Side-chain preferences of a minibinder against dynein light chain

A lysine stood out on this target, a dynein light chain from core chlorophytes: two phenylalanines and a methionine of the starting binder were gathered around its long side chain. The binder, 76 residues long, faced the site with helices 1 and 3.

Target sequence: MGAESMQQLSTEDNGFDGLTEDDLVDDAEVDTMIRETITQVVGDSTFALSKVQQWAATIPENCLKRLVALNKPFKFVVTCNLTQQAGAGLHSACCTRWNEKTDGKLAVQWENSQVLVLLTVYWMAI

Starting binder: SEKELRKRIRKLFEEEMQILSKYQRGEYSSEDIKKVENLKKELEQLKKENKGASKRTINLFEIAIDFAEELLEKMQ

Backbone model:
């Protein structure tokens, strides 16, 4: 896919402006995408090693496809952690140095009776 | 409005994503193949009707159409 060599989504040379409110990523929309993606892949399925390996590839890939179709001027990173439901919980942390006005993340912990999924989406303005 | 057009394109794309999920589970049928073919044709017709749309909107058409083509290739 060819990209414009000129930054049509930016109005200034320094690259931190030119974004409108409609260009920004909406947390609620990302939350819906994450939950829809996981539910459609996992549903009520039981924990099995072969399924988990497949899901670990499929879930972030399908989520990324939805994010790309937002057609917004952002880079996306999607991470997926899957584990058997154990009751102990999952602790996760990240650290970022980015543009606090445009960039962000959302982590969703999704569960069924046997599976826990943590899907994290990061978005960073191009 | 062009914003409403983009919403319509995204709705068609989500229908494609639902069929992708069926394919990934091995639960798709010839009816699903026909549905994807029809979604692609609808997107192509809408794109033709909106040749003057912004590059942003044209790119969204291309994303959705390319996705349908890749999905059909996998299903057949």
């Amino acid at each position: 896919m060819g990209a414009e060599s000129m930054q049509q989504l930016s109005t200034e040379d320094n690259g931190f402006d030119g974004l409108t409110e409609d260009d920004l990523v909406d947390d609620a929309e990302v939350d819906t995408m994450i939950r829809e993606t996981i539910t459609q892949v996992v549903g009520d399925s039981t924990f099995a090693l072969s399924k988990v390996q497949q899901w670990a590839a499929t879930i972030p890939e399908n989520c990324l496809k939805r994010l790309v179709a937002l057609n917004k001027p952002f880079k996306f990173v999607v991470t997926c952690n899957l584990t058997q439901q154990a009751g102990a919980g999952l602790h996760s942390a990240c650290c970022t140095r980015w543009n606090e006005k445009t960039d962000g993340k959302l982590a969703v912990q999704w569960e069924n009776s046997q599976v826990l999924v943590l899907l994290t989406v990061y978005w960073m303005a191009i | 409005s062009e914003k409403e057009l983009r919403k319509r394109i995204r709705k068609l794309f989500e229908e494609e994503m639902q069929i992708l999920s069926k394919y990934q589970r091995g639960e798709y049928s010839s009816e699903d193949i026909k549905k994807v073919e029809n979604l692609k044709k609808e997107l192509e017709q809408l794109k033709k009707e909106n040749k003057g749309a912004s590059k942003r909107t044209i790119n969204l058409f291309e994303i959705a159409i390319d996705f349908a083509e890749e999905l059909l290739e996998k299903m057949q």

All structures here were models, and the effects on binding were computed from them, not measured. Each trial was compared with the reference, meaning the best design up to that point.

1. With p.Phe13Gln, p.Met17Glu and p.Lys41Asn installed, the design was predicted to be a far inferior binder. On helix 1, Phe13 had rested on target Lys65 and Ala69, and Met17 on target Asn62, Lys65 and Arg66. Lys41, on helix 2, had no consistent partner. The variant could not be placed reliably. Making two hydrophobic contact residues polar was the likely cause, though no edit was isolated.

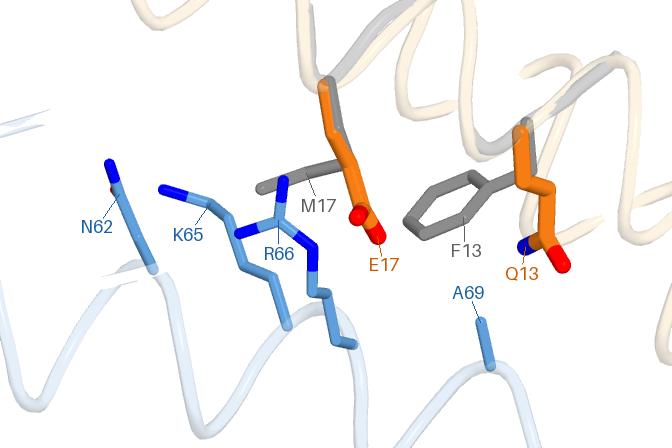
Edits p.Phe13Gln and p.Met17Glu laid onto the earlier pose, with old side chains gray, new ones orange, and target Asn62, Lys65, Arg66 and Ala69 blue. In every panel, a dashed line is a polar contact in that particular model; some don't hold up in repeat predictions, and the text doesn't count them.

2. Once p.Asn59Glu was introduced, the binder was expected to bind more tightly, and it became the reference. Asn59, on helix 3, had hydrogen-bonded to target Asn71, whereas the glutamate only grazed that residue. The contacts did not explain the gain.

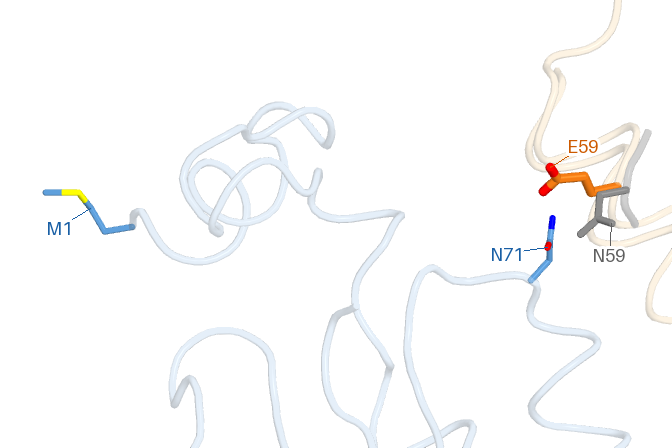
Edit p.Asn59Glu with target Met1 and Asn71.

3. Edit p.Arg10Leu sent predicted binding far below the reference. Arg10, on helix 1, had brushed target Glu29, Ala69 and Leu70, while leucine settled against Ala69. That looked like a reasonable hydrophobic match, so the contacts left the loss unexplained.

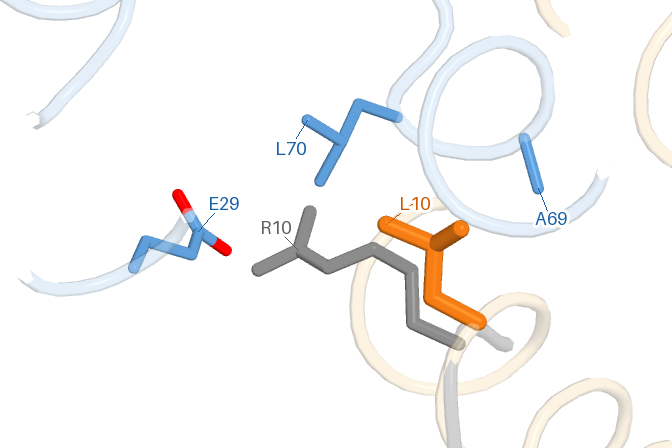
Edit p.Arg10Leu with target Glu29, Ala69 and Leu70.

4. With p.Gln24Tyr in place, the design was modelled as a much poorer binder. Gln24, on helix 1, had hydrogen-bonded to target Asn62, and the variant had no dependable binding mode. A rigid ring probably could not stand in for the flexible amide at this polar spot.

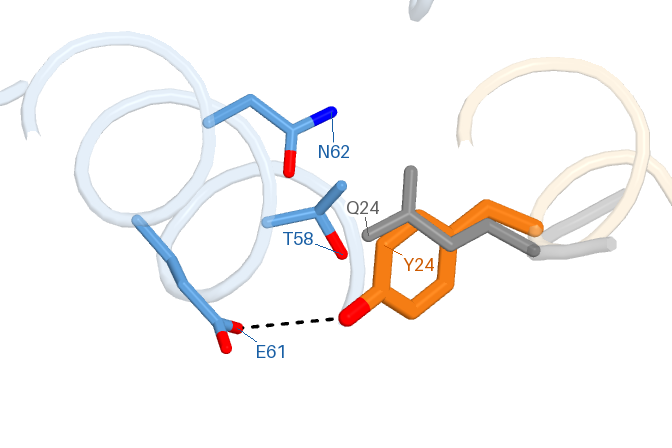
Edit p.Gln24Tyr with target Thr58, Glu61 and Asn62.

5. After p.Arg10Val, p.Leu60Met and p.Ile63Ser went in, the binder was predicted to bind far more tightly, and all three were carried forward. Val10 packed against target Leu70, which arginine had only skimmed. On helix 3, Met60 kept the leucine's contact with target Asn71 but not with Ala69, and Ser63 gave up the isoleucine's contact with target Val68. Elsewhere, binder Lys3 added packing against target Asp22, binder Ser21 traded its hydrogen bond to target Gln40 for packing, and binder Arg56 exchanged a hydrogen bond with target Asn71 for one to the Leu70 backbone. The hydrophobic contact at position 10 may have helped, but the credit belonged to the set.

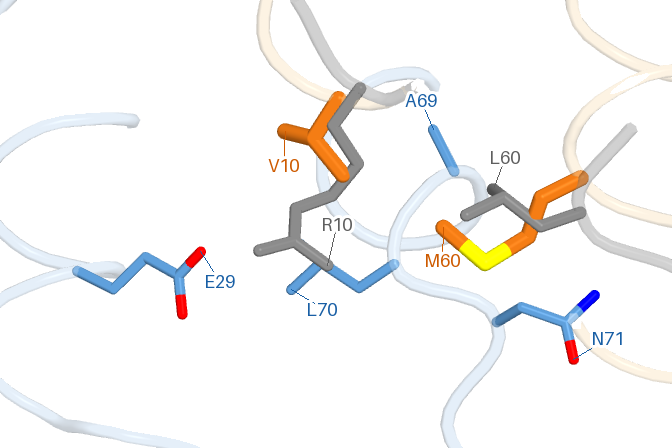
Edits p.Arg10Val and p.Leu60Met with target Glu29, Ala69, Leu70 and Asn71.

6. Edits p.Lys3Ala, p.Arg6Gly and p.Gln24Phe took computed binding sharply down from the reference. Lys3 and Arg6, early in helix 1, had both formed salt bridges with target Asp22, and Gln24 had bonded to target Asn62. No convincing complex emerged. None of the replacements could make those interactions, and glycine also tends to loosen a helix, so several causes were plausible.

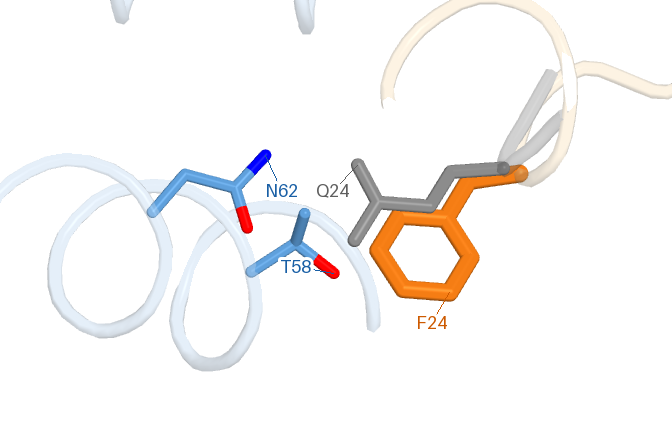
Edit p.Gln24Phe laid onto the earlier pose, with target Thr58 and Asn62.

7. Carrying p.Lys3Tyr, p.Phe13Asn and p.Arg25Val, the design was expected to be a far weaker binder. Lys3 had paired with target Asp22, Phe13 had covered target Lys65, Arg66 and Ala69, and Arg25 had hydrogen-bonded to the backbone of target Gln40. The variant's placement was uncertain. With contacts altered all along helix 1, the blame could not be divided.

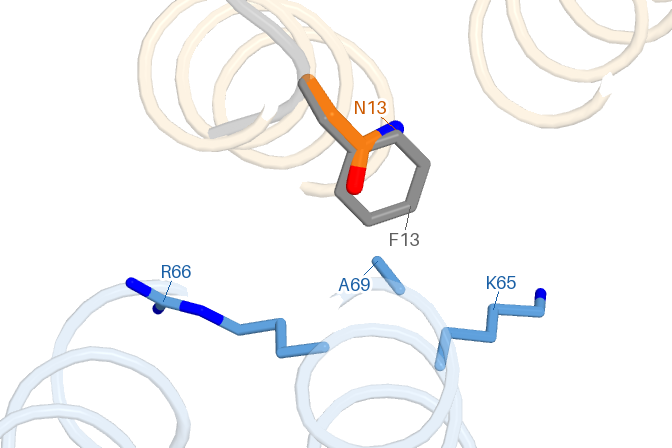
Edit p.Phe13Asn laid onto the earlier pose, with target Lys65, Arg66 and Ala69.

8. Once p.Lys3Tyr was made alone, the binder was predicted to bind much more loosely. Tyrosine could not reproduce the salt bridge to target Asp22, and no trustworthy arrangement was found. The lost charge, the bulky ring or both may have been responsible.

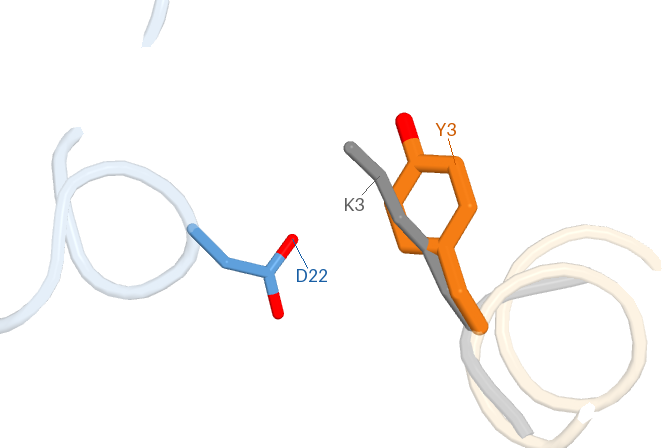
Edit p.Lys3Tyr laid onto the earlier pose, with target Asp22.

9. Edit p.Glu14Ala left modelled binding far below the reference. Glu14, on helix 1, had formed a salt bridge with target Arg66 while lying near the like charge of target Glu36. The alanine variant did not dock convincingly, suggesting that the glutamate's interactions outweighed any repulsion.

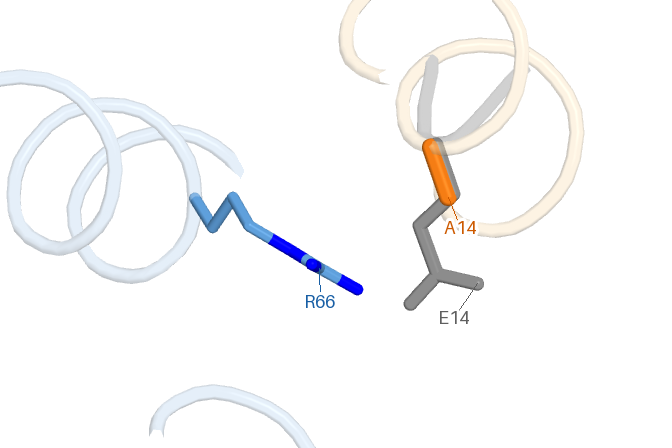
Edit p.Glu14Ala laid onto the earlier pose, with target Arg66.

10. With p.Leu20Arg installed, the design was predicted to be a far inferior binder. Leu20, on helix 1, had lightly touched target Asn62 and Lys65. Arginine made a salt bridge to target Glu61, hydrogen-bonded to Asn62 and lay against Lys65. Binder Glu14 and Arg56 also gained contacts, with target Arg66 and Asn71 respectively. Putting a positive charge beside target Lys65 may have cost more than all of this returned.

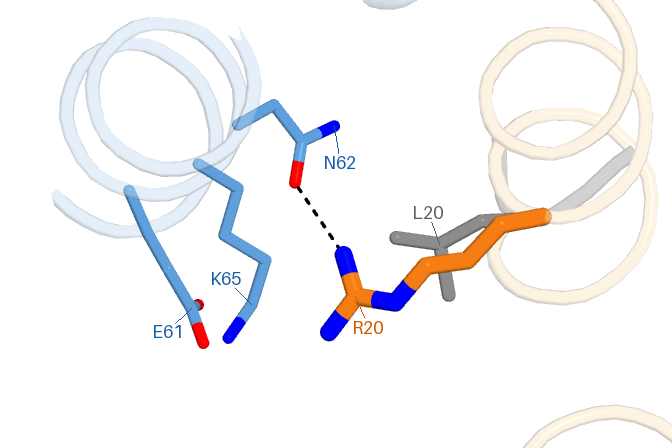
Edit p.Leu20Arg with target Glu61, Asn62 and Lys65.

11. After p.Phe13Asp, the binder was expected to hold the target far more loosely. The ring had spanned target Lys65, Arg66 and Ala69, but aspartate scarcely reached the last two. Binder Val10 also lost target Leu70, although binder Arg56 gained a backbone hydrogen bond with target Asn71. Despite its positive charges, this patch apparently favored a large nonpolar partner for the hydrocarbon stems of its side chains.

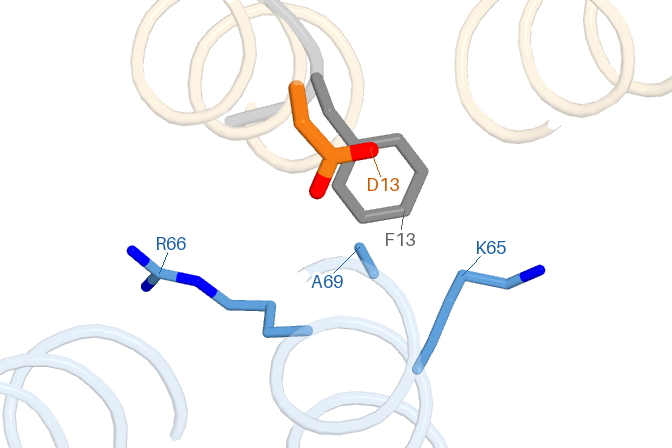
Edit p.Phe13Asp with target Lys65, Arg66 and Ala69.

12. Edit p.Val10Leu raised predicted binding above the reference and was kept. Valine had packed only against target Leu70, while the longer leucine reached Ala69 too. Hydrogen bonds also appeared from binder Glu14 and Ser21 to target Gln40, and from binder Glu59 to target Asn71. Leucine had fared badly in trial 3, but there it replaced arginine in a binder lacking Met60 and Ser63, so its value probably depended on the surrounding sequence.

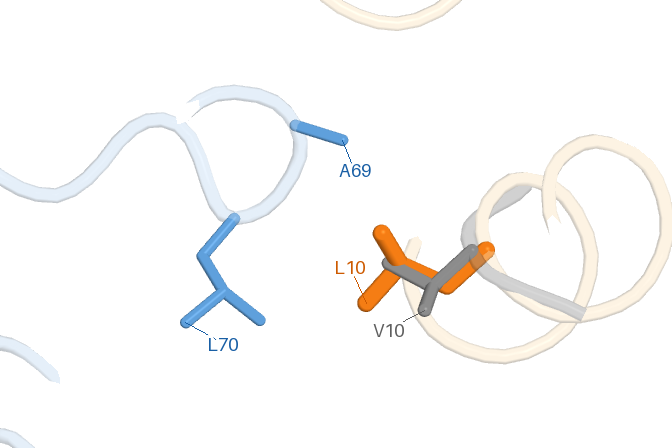
Edit p.Val10Leu with target Ala69 and Leu70.

13. With p.Phe13Trp, p.Met17Glu and p.Arg56Val together, the design was computed to be a much poorer binder. Phe13 and Met17 had flanked target Lys65. Arg56, on helix 3, had formed a salt bridge with target Asp22, hydrogen-bonded to the backbone of target Leu70 and Asn71, and leaned on Asn71. The variant gave no credible complex. A larger ring, a new charge or the loss of arginine's network could each have contributed.

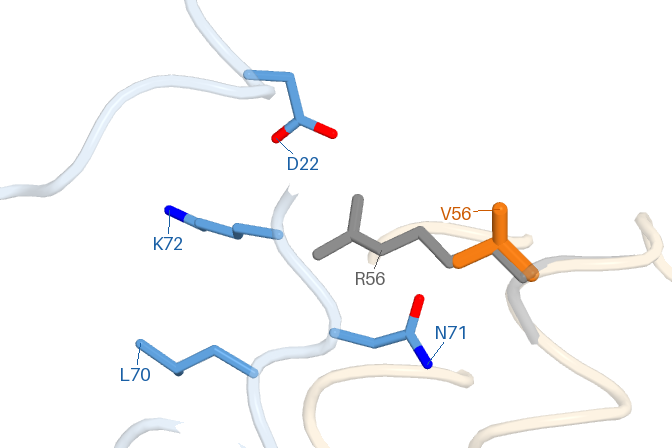
Edit p.Arg56Val laid onto the earlier pose, with target Asp22, Leu70, Asn71 and Lys72.

14. Once p.Lys3Gln, p.Leu10Ala and p.Glu59Asp were introduced, the binder was predicted to bind more loosely. Gln3 made only glancing contact with target Asp22 in place of a salt bridge, Ala10 fell short of target Ala69 and Leu70, and Asp59 lost the hydrogen bond to target Asn71. The effects could not be separated, but the milder drop hinted that tyrosine in trial 8 had cost more than just a charge.

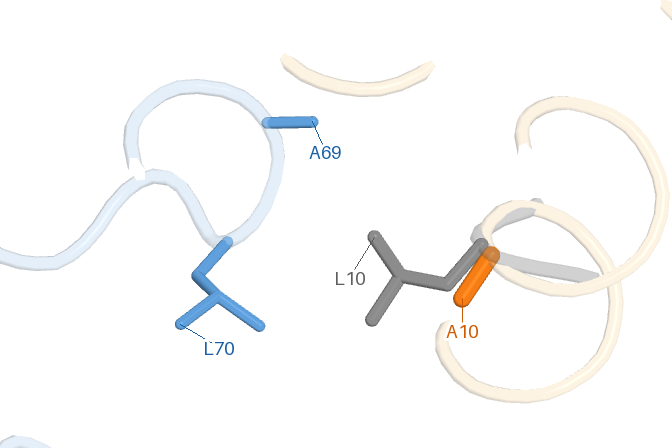
Edit p.Leu10Ala with target Ala69 and Leu70.

15. Edit p.Glu14Gln lowered computed binding relative to the reference. Glutamine removed the like charge near target Glu36 and still lay against target Arg66, but it lost the salt bridge there and the hydrogen bond to target Gln40. Alanine had suffered a larger drop, so both charge and reach seemed to matter.

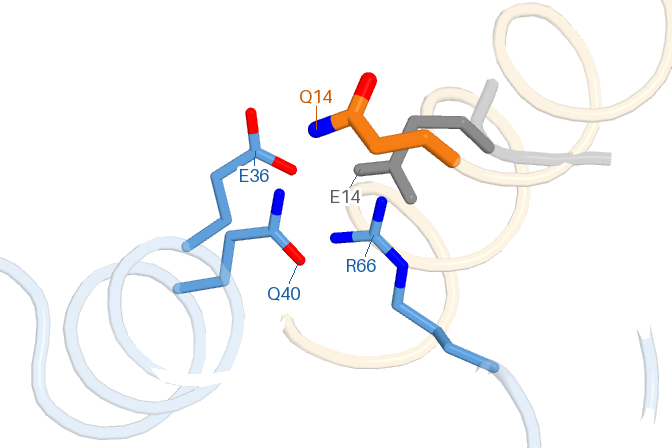
Edit p.Glu14Gln with target Glu36, Gln40 and Arg66.

16. With p.Phe67Asp installed, the design was predicted to be a far weaker binder. Phe67, on helix 3, had pressed against target Lys65. Aspartate hardly met it, and the binder shifted on the target. As at position 13, an opposite charge appeared to be no substitute for a broad nonpolar surface.

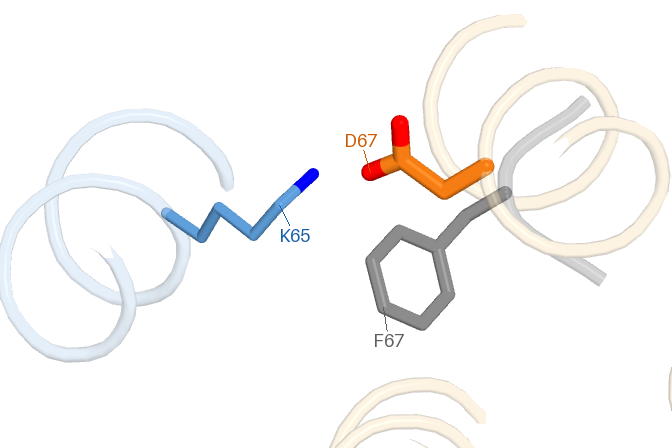
Edit p.Phe67Asp with target Lys65.

The best design overall came from trial 12 and was predicted to bind far better than the start, from which it differed by p.Arg10Leu, p.Asn59Glu, p.Leu60Met and p.Ile63Ser.

Final binder: SEKELRKRILKLFEEEMQILSKYQRGEYSSEDIKKVENLKKELEQLKKENKGASKRTIEMFESAIDFAEELLEKMQ

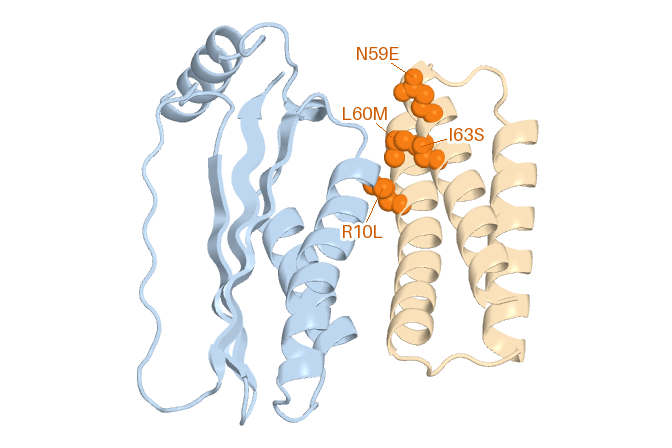
The final complex, with the target pale blue, the binder pale orange and side chains that differ from the start as orange spheres.

The predictions favored a hydrophobic center around target Lys65, supplied by binder Phe13, Met17, Leu20 and Phe67, although Met17 was never edited alone. Beside it, binder Leu10 suited target Ala69 and Leu70 once binder Met60 and Ser63 were present.

Around that center, they favored matched polar residues on the binder: lysine at 3 for target Asp22, glutamate at 14 for target Arg66, glutamine at 24 for target Asn62 and glutamate at 59 near target Asn71. Binder Arg6, Arg25 and Arg56 also made polar contacts, but were changed only alongside other edits. The choices to avoid were aspartate at 13 or 67, arginine at 20, an aromatic ring at 3 or 24, and loss of the negative charge at 14.